Client: A phenylalanine sits in a loop beside the helices of my target site, on an acyl carrier protein from Actinomycetes. I have a nanobody design for that surface.

The target sequence is: MTIETPTGDSFVDQVSFTIDDLRNLLRDAVGVEDGVDLDGRIEDVPFGDLGYDSLALIEMASHLKRTSGIVIPDDAAAELSSPRAAVEIINAHLADRDRSE

The starting nanobody is: QVQLVESGGGLVQAGGSLRLSCAASRRPDGTADFAWFRQAPGKEREFVAKIRWDFGSTTYGDSVKGRFTISRDKGKNTVYLQMDSLKPEDTAVYYCAARTYSSRRTGEEGFDYWGQGTQVTVSS

Structure prediction before any mutation:
């Protein structure tokens, strides 16, 4: 196992979708319900407890596709249970773009 | 065609401020990040700051944290770098760059779109 130490230009890791990106995606696509602190510890909180129902998650996925070109397949979308799950699923599909080939 | 054009460089005294702009003629499809890099004479190009275009999340190089602020105006397809508390070691050519979600490489090699650069000179 090799431990890599970052250098100056290695602050630019391979592109990824982060929890902060998800926070902003939710704000932009759906909004934030009163009393919910998206900047808090949300990673393992079910989306329903954050005020996001299945329609909200469909809106989020549609917004993501329109703005970033990232496509979440329907079978993966059923597993969007929490922010952590969403971040993992989105990262698994960064290369699954809205194809025009 | 995607073209990135930097502006706002110039000569400024230490402790001063400059604001750089990077205007994109259009954004590449699937744009993930815009970033600023800099290169001083005889040195390797150095990461300065990046912004996630769609969502506004930012990352900064250690040497500029707390002094530089990257931002964007989505309506103008423009990225900014506000540089405060400038030091002589900030003297460099500053480059704007962009990458897409399809990029698989790290560092500057992950950026496929580059501007021509703008000179910033900080005198003591």
């Amino acid at each position: 196992m090799t431990i890599e130490t970052p250098t100056g230009d290695s602050f630019v890791d391979q592109v990824s979708f982060t929890i902060d990106d998800l926070r902003n995606l939710l704000r932009d696509a759906v909004g934030v319900e009163d009393g919910v602190d998206l900047d808090g510890r949300i990673e393992d909180v079910p989306f329903g407890d954050l005020g996001y129902d299945s329609l909200a998650l469909i809106e989020m996925a549609s917004h993501l596709k329109r703005t970033s070109g990232i496509v979440i397949p329907d079978d993966a979308a059923a597993e969007l249970s929490s922010p952590r799950a969403a971040v993992e699923i989105i990262n698994a599909h960064l290369a699954d773009r809205d194809r025009s080939e | 065609q995607v073209q990135l054009v930097e502006s706002g460089g110039g000569l400024v005294q230490a402790g001063g401020s400059l604001r750089l702009s990077c205007a994109a003629s259009r954004r590449p499809d699937g744009t993930a990040d815009f970033a600023w890099f800099r290169q001083a004479p005889g040195k390797e190009r150095e990461f300065v700051a990046k912004i996630r275009w769609d969502f506004g999340s930012t990352t900064y190089g250690d040497s500029v944290k707390g002094r530089f602020t990257i931002s964007r105006d989505k309506g103008k397809n423009t990225v900014y770098l506000q540089m405060d508390s400038l030091k002589p070691e900030d003297t460099a050519v500053y480059y704007c760059a962009a990458r897409t979600y399809s990029s698989r490489r790290t560092g500057e090699e992950g950026f496929d779109y580059w501007g021509q650069g703008t000179q910033v000179t900080v005198s003591s």

How do the two meet?

Consultant: Every structure and binding outcome here is computed, not measured. Numbering runs sequentially along each chain, with no antibody scheme.

In CDR2, binder F55 lies against that phenylalanine, target F17, while binder R52 forms a salt bridge with target D21. CDR3 follows the target loop from V12 to V15, and the binder's F37, F47 and F111 gather around target V12. Each variant is compared with the best design so far, which I call the template.

Client: What happens with D54F in CDR2 and G107N in CDR3?

Consultant: That variant scores far below the template. Binder D54 originally hydrogen bonds to target S68, and binder G107 makes a backbone-to-backbone hydrogen bond with target V12. A phenylalanine side chain cannot make the first bond, and asparagine may crowd the second. The variant has no reliable predicted placement, and this pair alone cannot separate the two effects.

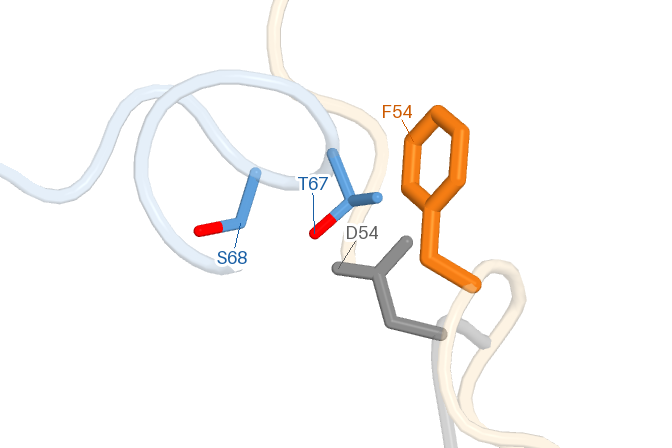
D54F near target T67 and S68, with the old side chain in gray, the new one in orange and target residues in blue. Only one of the repeated predictions is pictured each time, with dashes for its possible hydrogen bonds; the text goes by what most predictions agree on, which may be fewer bonds.

Client: And R99Y with G107F, both in CDR3?

Consultant: Together they score far below the template. Binder R99 hydrogen bonds to the backbone of target D13 and rests against V15, so both swaps affect residues holding the same target loop. Two rigid rings may fit poorly where a flexible arginine and a tiny glycine sit, but their new contacts are too uncertain to describe.

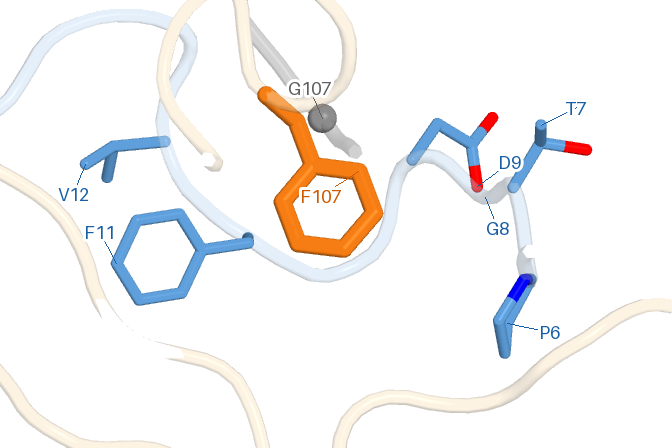
G107F beside target P6, T7, G8, D9, F11 and V12.

Client: How does Y101F fare in CDR3?

Consultant: It scores below the template. Binder Y101 covers a mostly hydrophobic patch made of target V15, S68, I70 and L94. Phenylalanine removes only the hydroxyl, yet the complex is no longer modelled with confidence. The tyrosine shows no hydrogen bond to the target, so the contacts do not explain the drop, though its extra reach or polarity may matter.

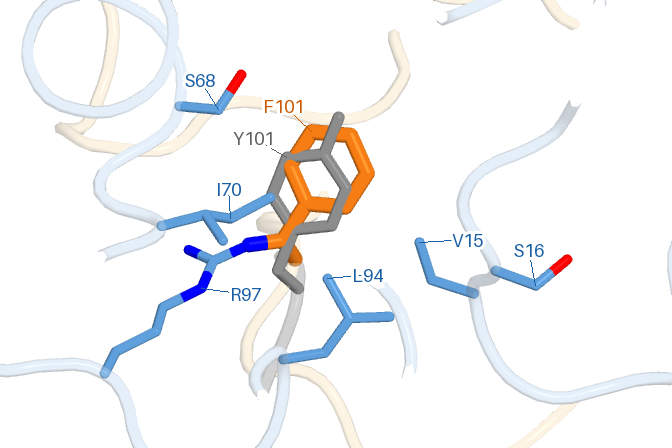
Y101F among target V15, S68, I70 and L94.

Client: What about R104Y, further along that loop?

Consultant: This scores far below the template. Binder R104 makes a backbone hydrogen bond to target Q14, which tyrosine could in principle keep. No dependable arrangement emerges for the variant. Perhaps a bulky ring disturbs the shape of CDR3, but the original contact offers little explanation.

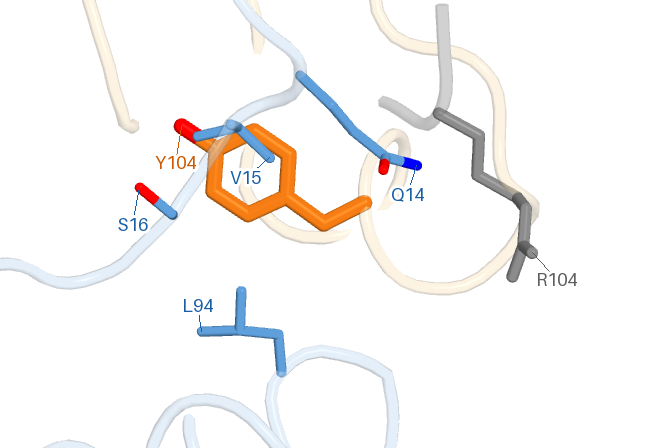
R104Y laid onto the earlier design's pose, near target Q14, V15, S16 and L94.

Client: What does G107S do?

Consultant: The serine variant scores below the template, and its position on the target is uncertain. Binder G107 brings its backbone close enough to bond with that of target V12. Glycine has no side chain and can adopt backbone angles that other residues resist, so even serine may cost space or flexibility here.

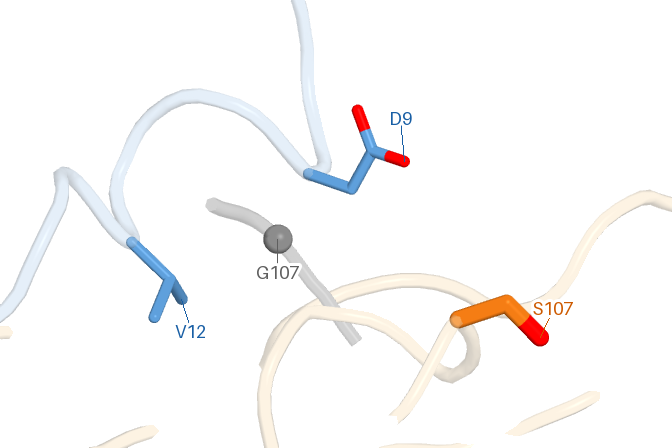
G107S overlaid on the earlier design's pose, with target D9 and V12.

Client: Back in CDR2, how about F55K?

Consultant: Lysine scores below the template. The ring of binder F55 lies against target F17, D21, N24 and L25, with a backbone hydrogen bond to N24. A positive charge might seem suited to target D21, but no trustworthy placement supports that pairing. The likely cost is losing a broad ring against target F17 and L25.

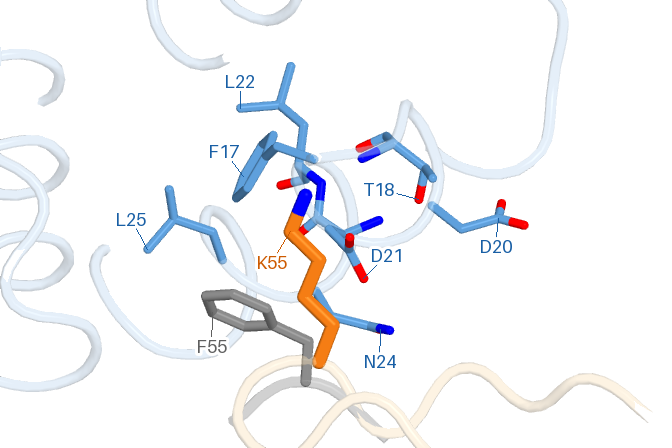
F55K laid onto the earlier design's pose, facing target F17, D21, N24 and L25.

Client: And G107N by itself?

Consultant: Alone, it scores far below the template, so it needs no help from D54F to cause a large drop. Whether the backbone bond to target V12 survives is unclear, because the complex is poorly defined. Asparagine fares worse than the smaller serine, which suggests there is very little room at binder position 107.

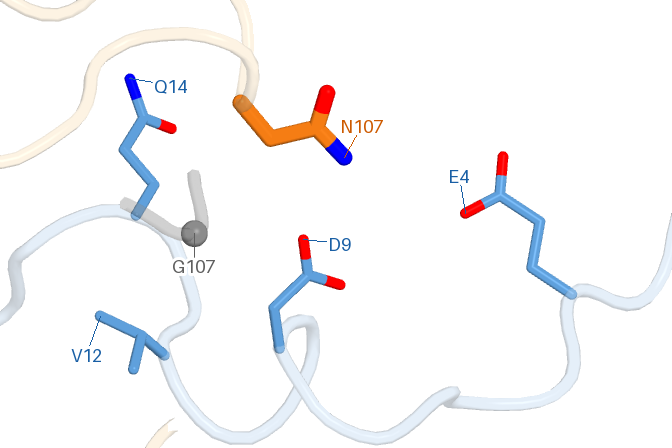
G107N superimposed on the earlier design's pose, near target E4, D9, V12 and Q14.

Client: What comes of pairing S102G and F111V in CDR3?

Consultant: The pair scores far below the template. Binder S102 only grazes target R97, while binder F111 helps enclose target V12. The shorter valine may leave a gap in that enclosure, and glycine may loosen CDR3. With no settled geometry and neither swap made alone, either could be responsible.

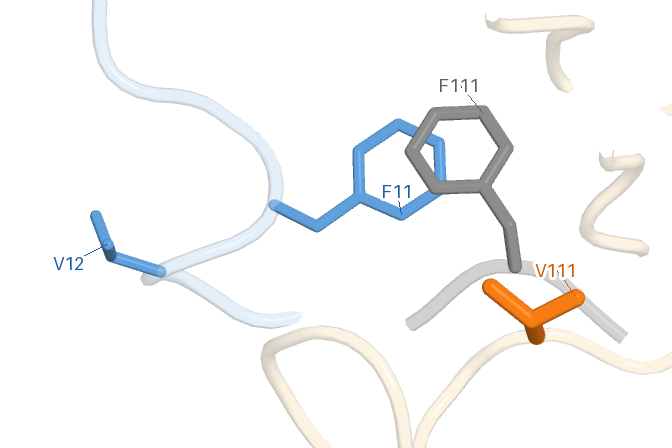
F111V next to target F11 and V12.

Client: How about D33G in CDR1 with F55I in CDR2?

Consultant: That combination scores far below the template and cannot be placed reliably. Binder D33 has only marginal contact with target V15, whereas binder F55 spans four target residues. Isoleucine is hydrophobic too, but its branched shape may not replace a flat ring. The new glycine could also unsettle CDR1, so I cannot single out F55I.

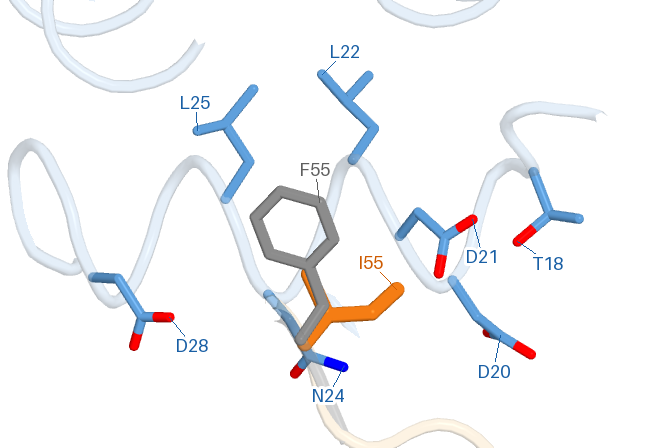
F55I overlaid on the earlier design's pose, with target D21, N24, L25 and D28.

Client: Suppose T59R in CDR2 comes with R99Q in CDR3?

Consultant: The result scores far below the template. Binder T59 just brushes target F11, and arginine adds bulk and charge there. At binder position 99, glutamine can still donate hydrogen bonds, but it is shorter and neutral and may not reach the backbone of target D13. Both explanations are tentative, since the new contacts are unresolved.

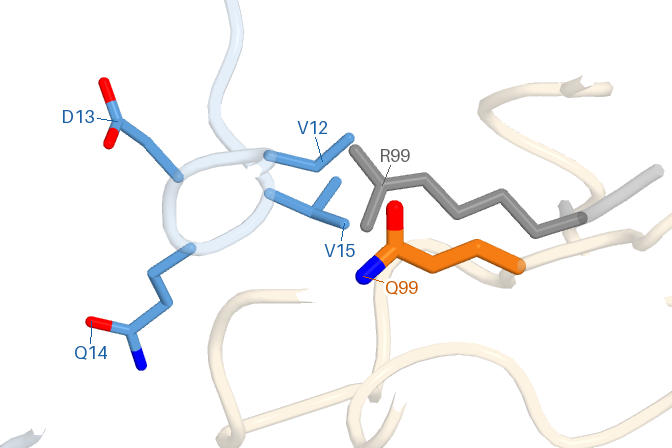
R99Q alongside target V12, D13, Q14 and V15.

Client: What about R99E on its own?

Consultant: Glutamate scores far below the template, with no clear way of sitting on the target. Its charged side chain cannot donate the hydrogen bond that arginine gives to the backbone of target D13, and it brings negative charge toward an acidic residue. I infer that this spot favors a long, positive donor that can also lie along target V15.

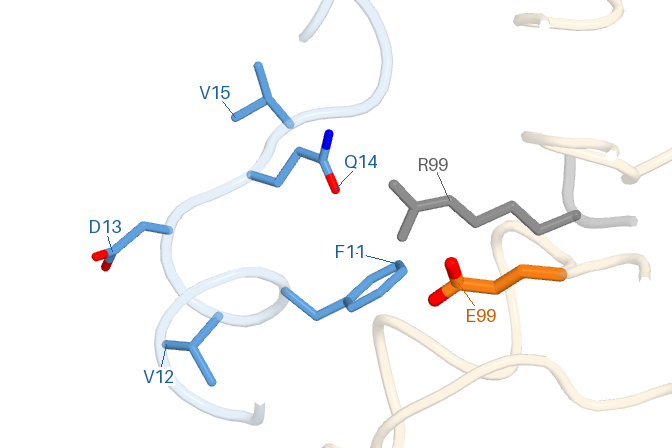
R99E beside the target stretch from F11 to V15.

Client: How do Y101W and R104S do together in CDR3?

Consultant: They score far above the template, and both carry forward into a new one. Binder W101 keeps the tyrosine's contacts with target V15, S68, I70 and L94 and also reaches F17. Binder S104 retains the backbone hydrogen bond to target Q14, so that bond does not need arginine.

The larger indole plausibly fills the hydrophobic patch better, which fits the drop with the smaller phenylalanine. Still, neither swap appears alone, so the gain belongs to the pair.

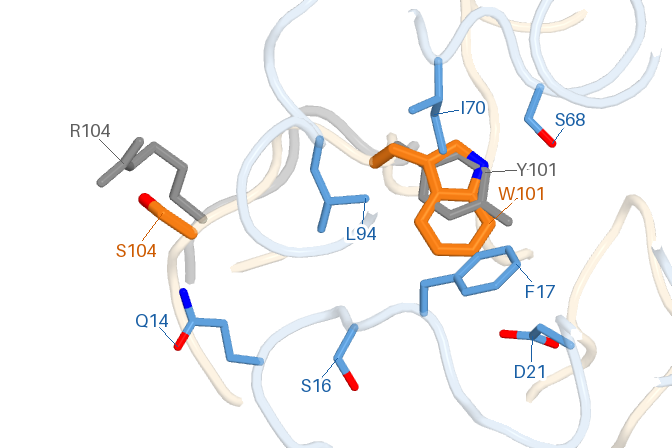
Y101W and R104S with target Q14, F17, S68, I70 and L94.

Client: On that template, what does F55Y do?

Consultant: It scores about level, so the template keeps F55. Both rings contact target F17, D21, N24 and L25. The tyrosine variant also shows the backbone hydrogen bond to target N24, which the starting design has and the current template lacks, but this brings no clear gain. Preserving the aromatic face seems to be what counts.

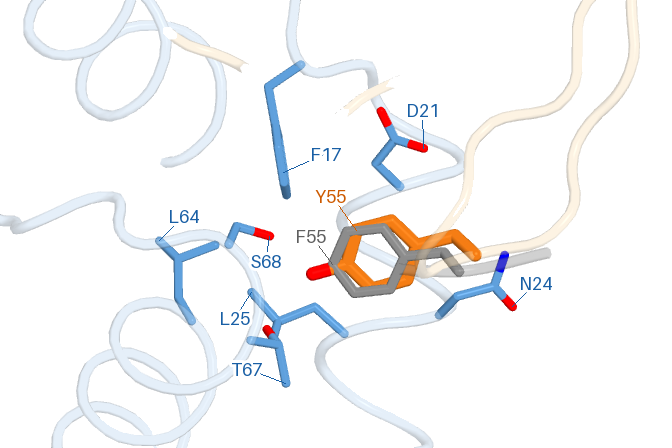
F55Y against target F17, D21, N24 and L25.

Client: And F55W?

Consultant: Tryptophan scores above the template and is carried forward. Binder W55 covers the same four target residues and adds a hydrogen bond to target D28, presumably through its indole NH. Two packing contacts disappear elsewhere, binder R52 against target D21 and binder D54 against target T67, although the R52 salt bridge remains. A broad ring with a well-placed donor appears to outweigh those losses.

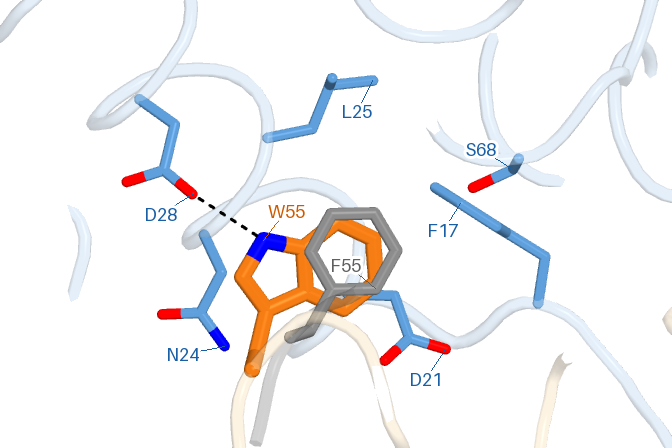
F55W with target F17, D21, N24, L25 and D28.

Client: What is the effect of G30P in CDR1?

Consultant: This variant scores far below the template, and its placement is unreliable. Binder G30 makes only glancing contact with target S68, too little to explain the drop. Proline restricts the backbone and removes its NH, so a change in the shape of CDR1 is one possibility.

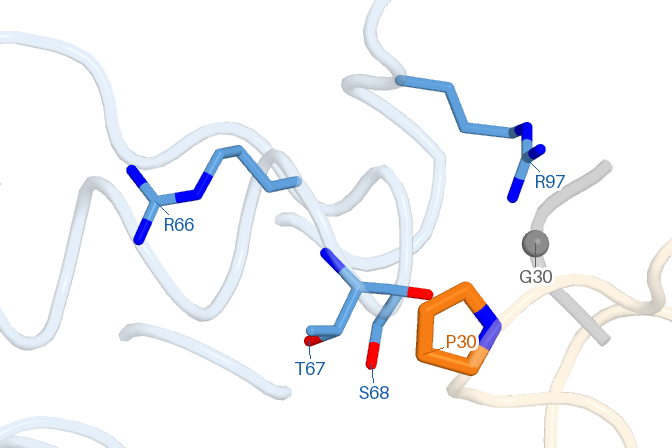
G30P laid onto the earlier design's pose, near target R66, T67, S68 and R97.

Client: What about R52N in CDR2 with W101S in CDR3?

Consultant: Those swaps score far below the template. Neutral asparagine cannot reproduce the salt bridge from binder R52 to target D21, and serine is much too small to span target V15, F17, S68, I70 and L94. The prediction gives no firm arrangement, and either loss, or both, could account for the result.

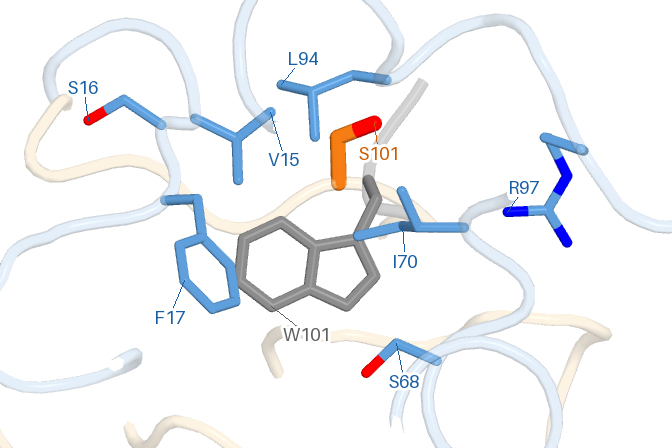
W101S superimposed on the earlier design's pose, among target V15, F17, S68, I70 and L94.

Client: How does D54E fare in CDR2?

Consultant: It scores above the template and takes its place. Binder D54 hydrogen bonds to target S68, while the longer E54 gives up that bond and rests against target T67. It also comes close to target D28, a like charge that would normally be unfavorable. The extra methylene may improve packing, but these contacts do not fully explain the gain.

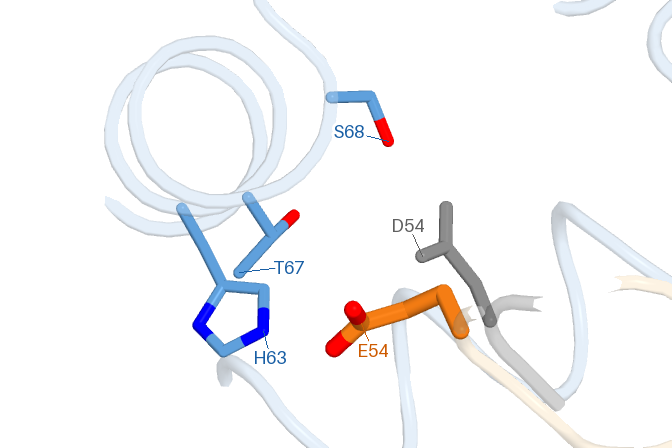
D54E near target H63, T67 and S68.

Client: Which design comes out best overall?

Consultant: The one carrying D54E, F55W, Y101W and R104S. It scores far above the starting nanobody, and its interface is predicted with confidence.

Its sequence is: QVQLVESGGGLVQAGGSLRLSCAASRRPDGTADFAWFRQAPGKEREFVAKIRWEWGSTTYGDSVKGRFTISRDKGKNTVYLQMDSLKPEDTAVYYCAARTWSSSRTGEEGFDYWGQGTQVTVSS

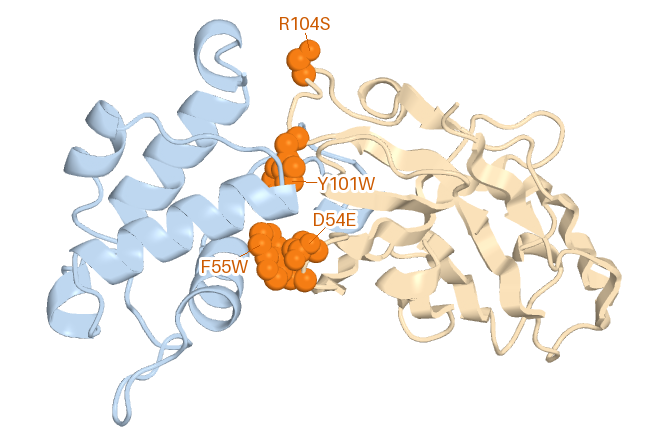
The whole final complex, with the target in pale blue, the binder in pale orange and side chains that differ from the start as orange spheres.

Client: So what does this target want from a binder?

Consultant: The predictions favor two large aromatic side chains that both reach target F17. Tryptophan at binder position 55 also covers target D21, N24 and L25 and bonds to D28. Tryptophan at binder position 101, favored together with serine at 104, spans target V15, S68, I70 and L94. At binder position 54, glutamate against target T67 is preferred to aspartate.

The favored design keeps binder R52 for the salt bridge to target D21 and a bond to the S16 backbone, and binder R99 for the backbone of target D13. It holds target V12 with the rings of binder F37, F47 and F111 and the backbone of G107, although the framework residues F37 and F47 are never varied.

The predictions argue against adding a side chain at binder position 107, or putting glutamate at 99, lysine at 55, a smaller ring at 101, tyrosine at 104 or proline at 30. They favor broad rings on the hydrophobic patches, arginines facing the acidic stretch, and a glycine where the two backbones meet.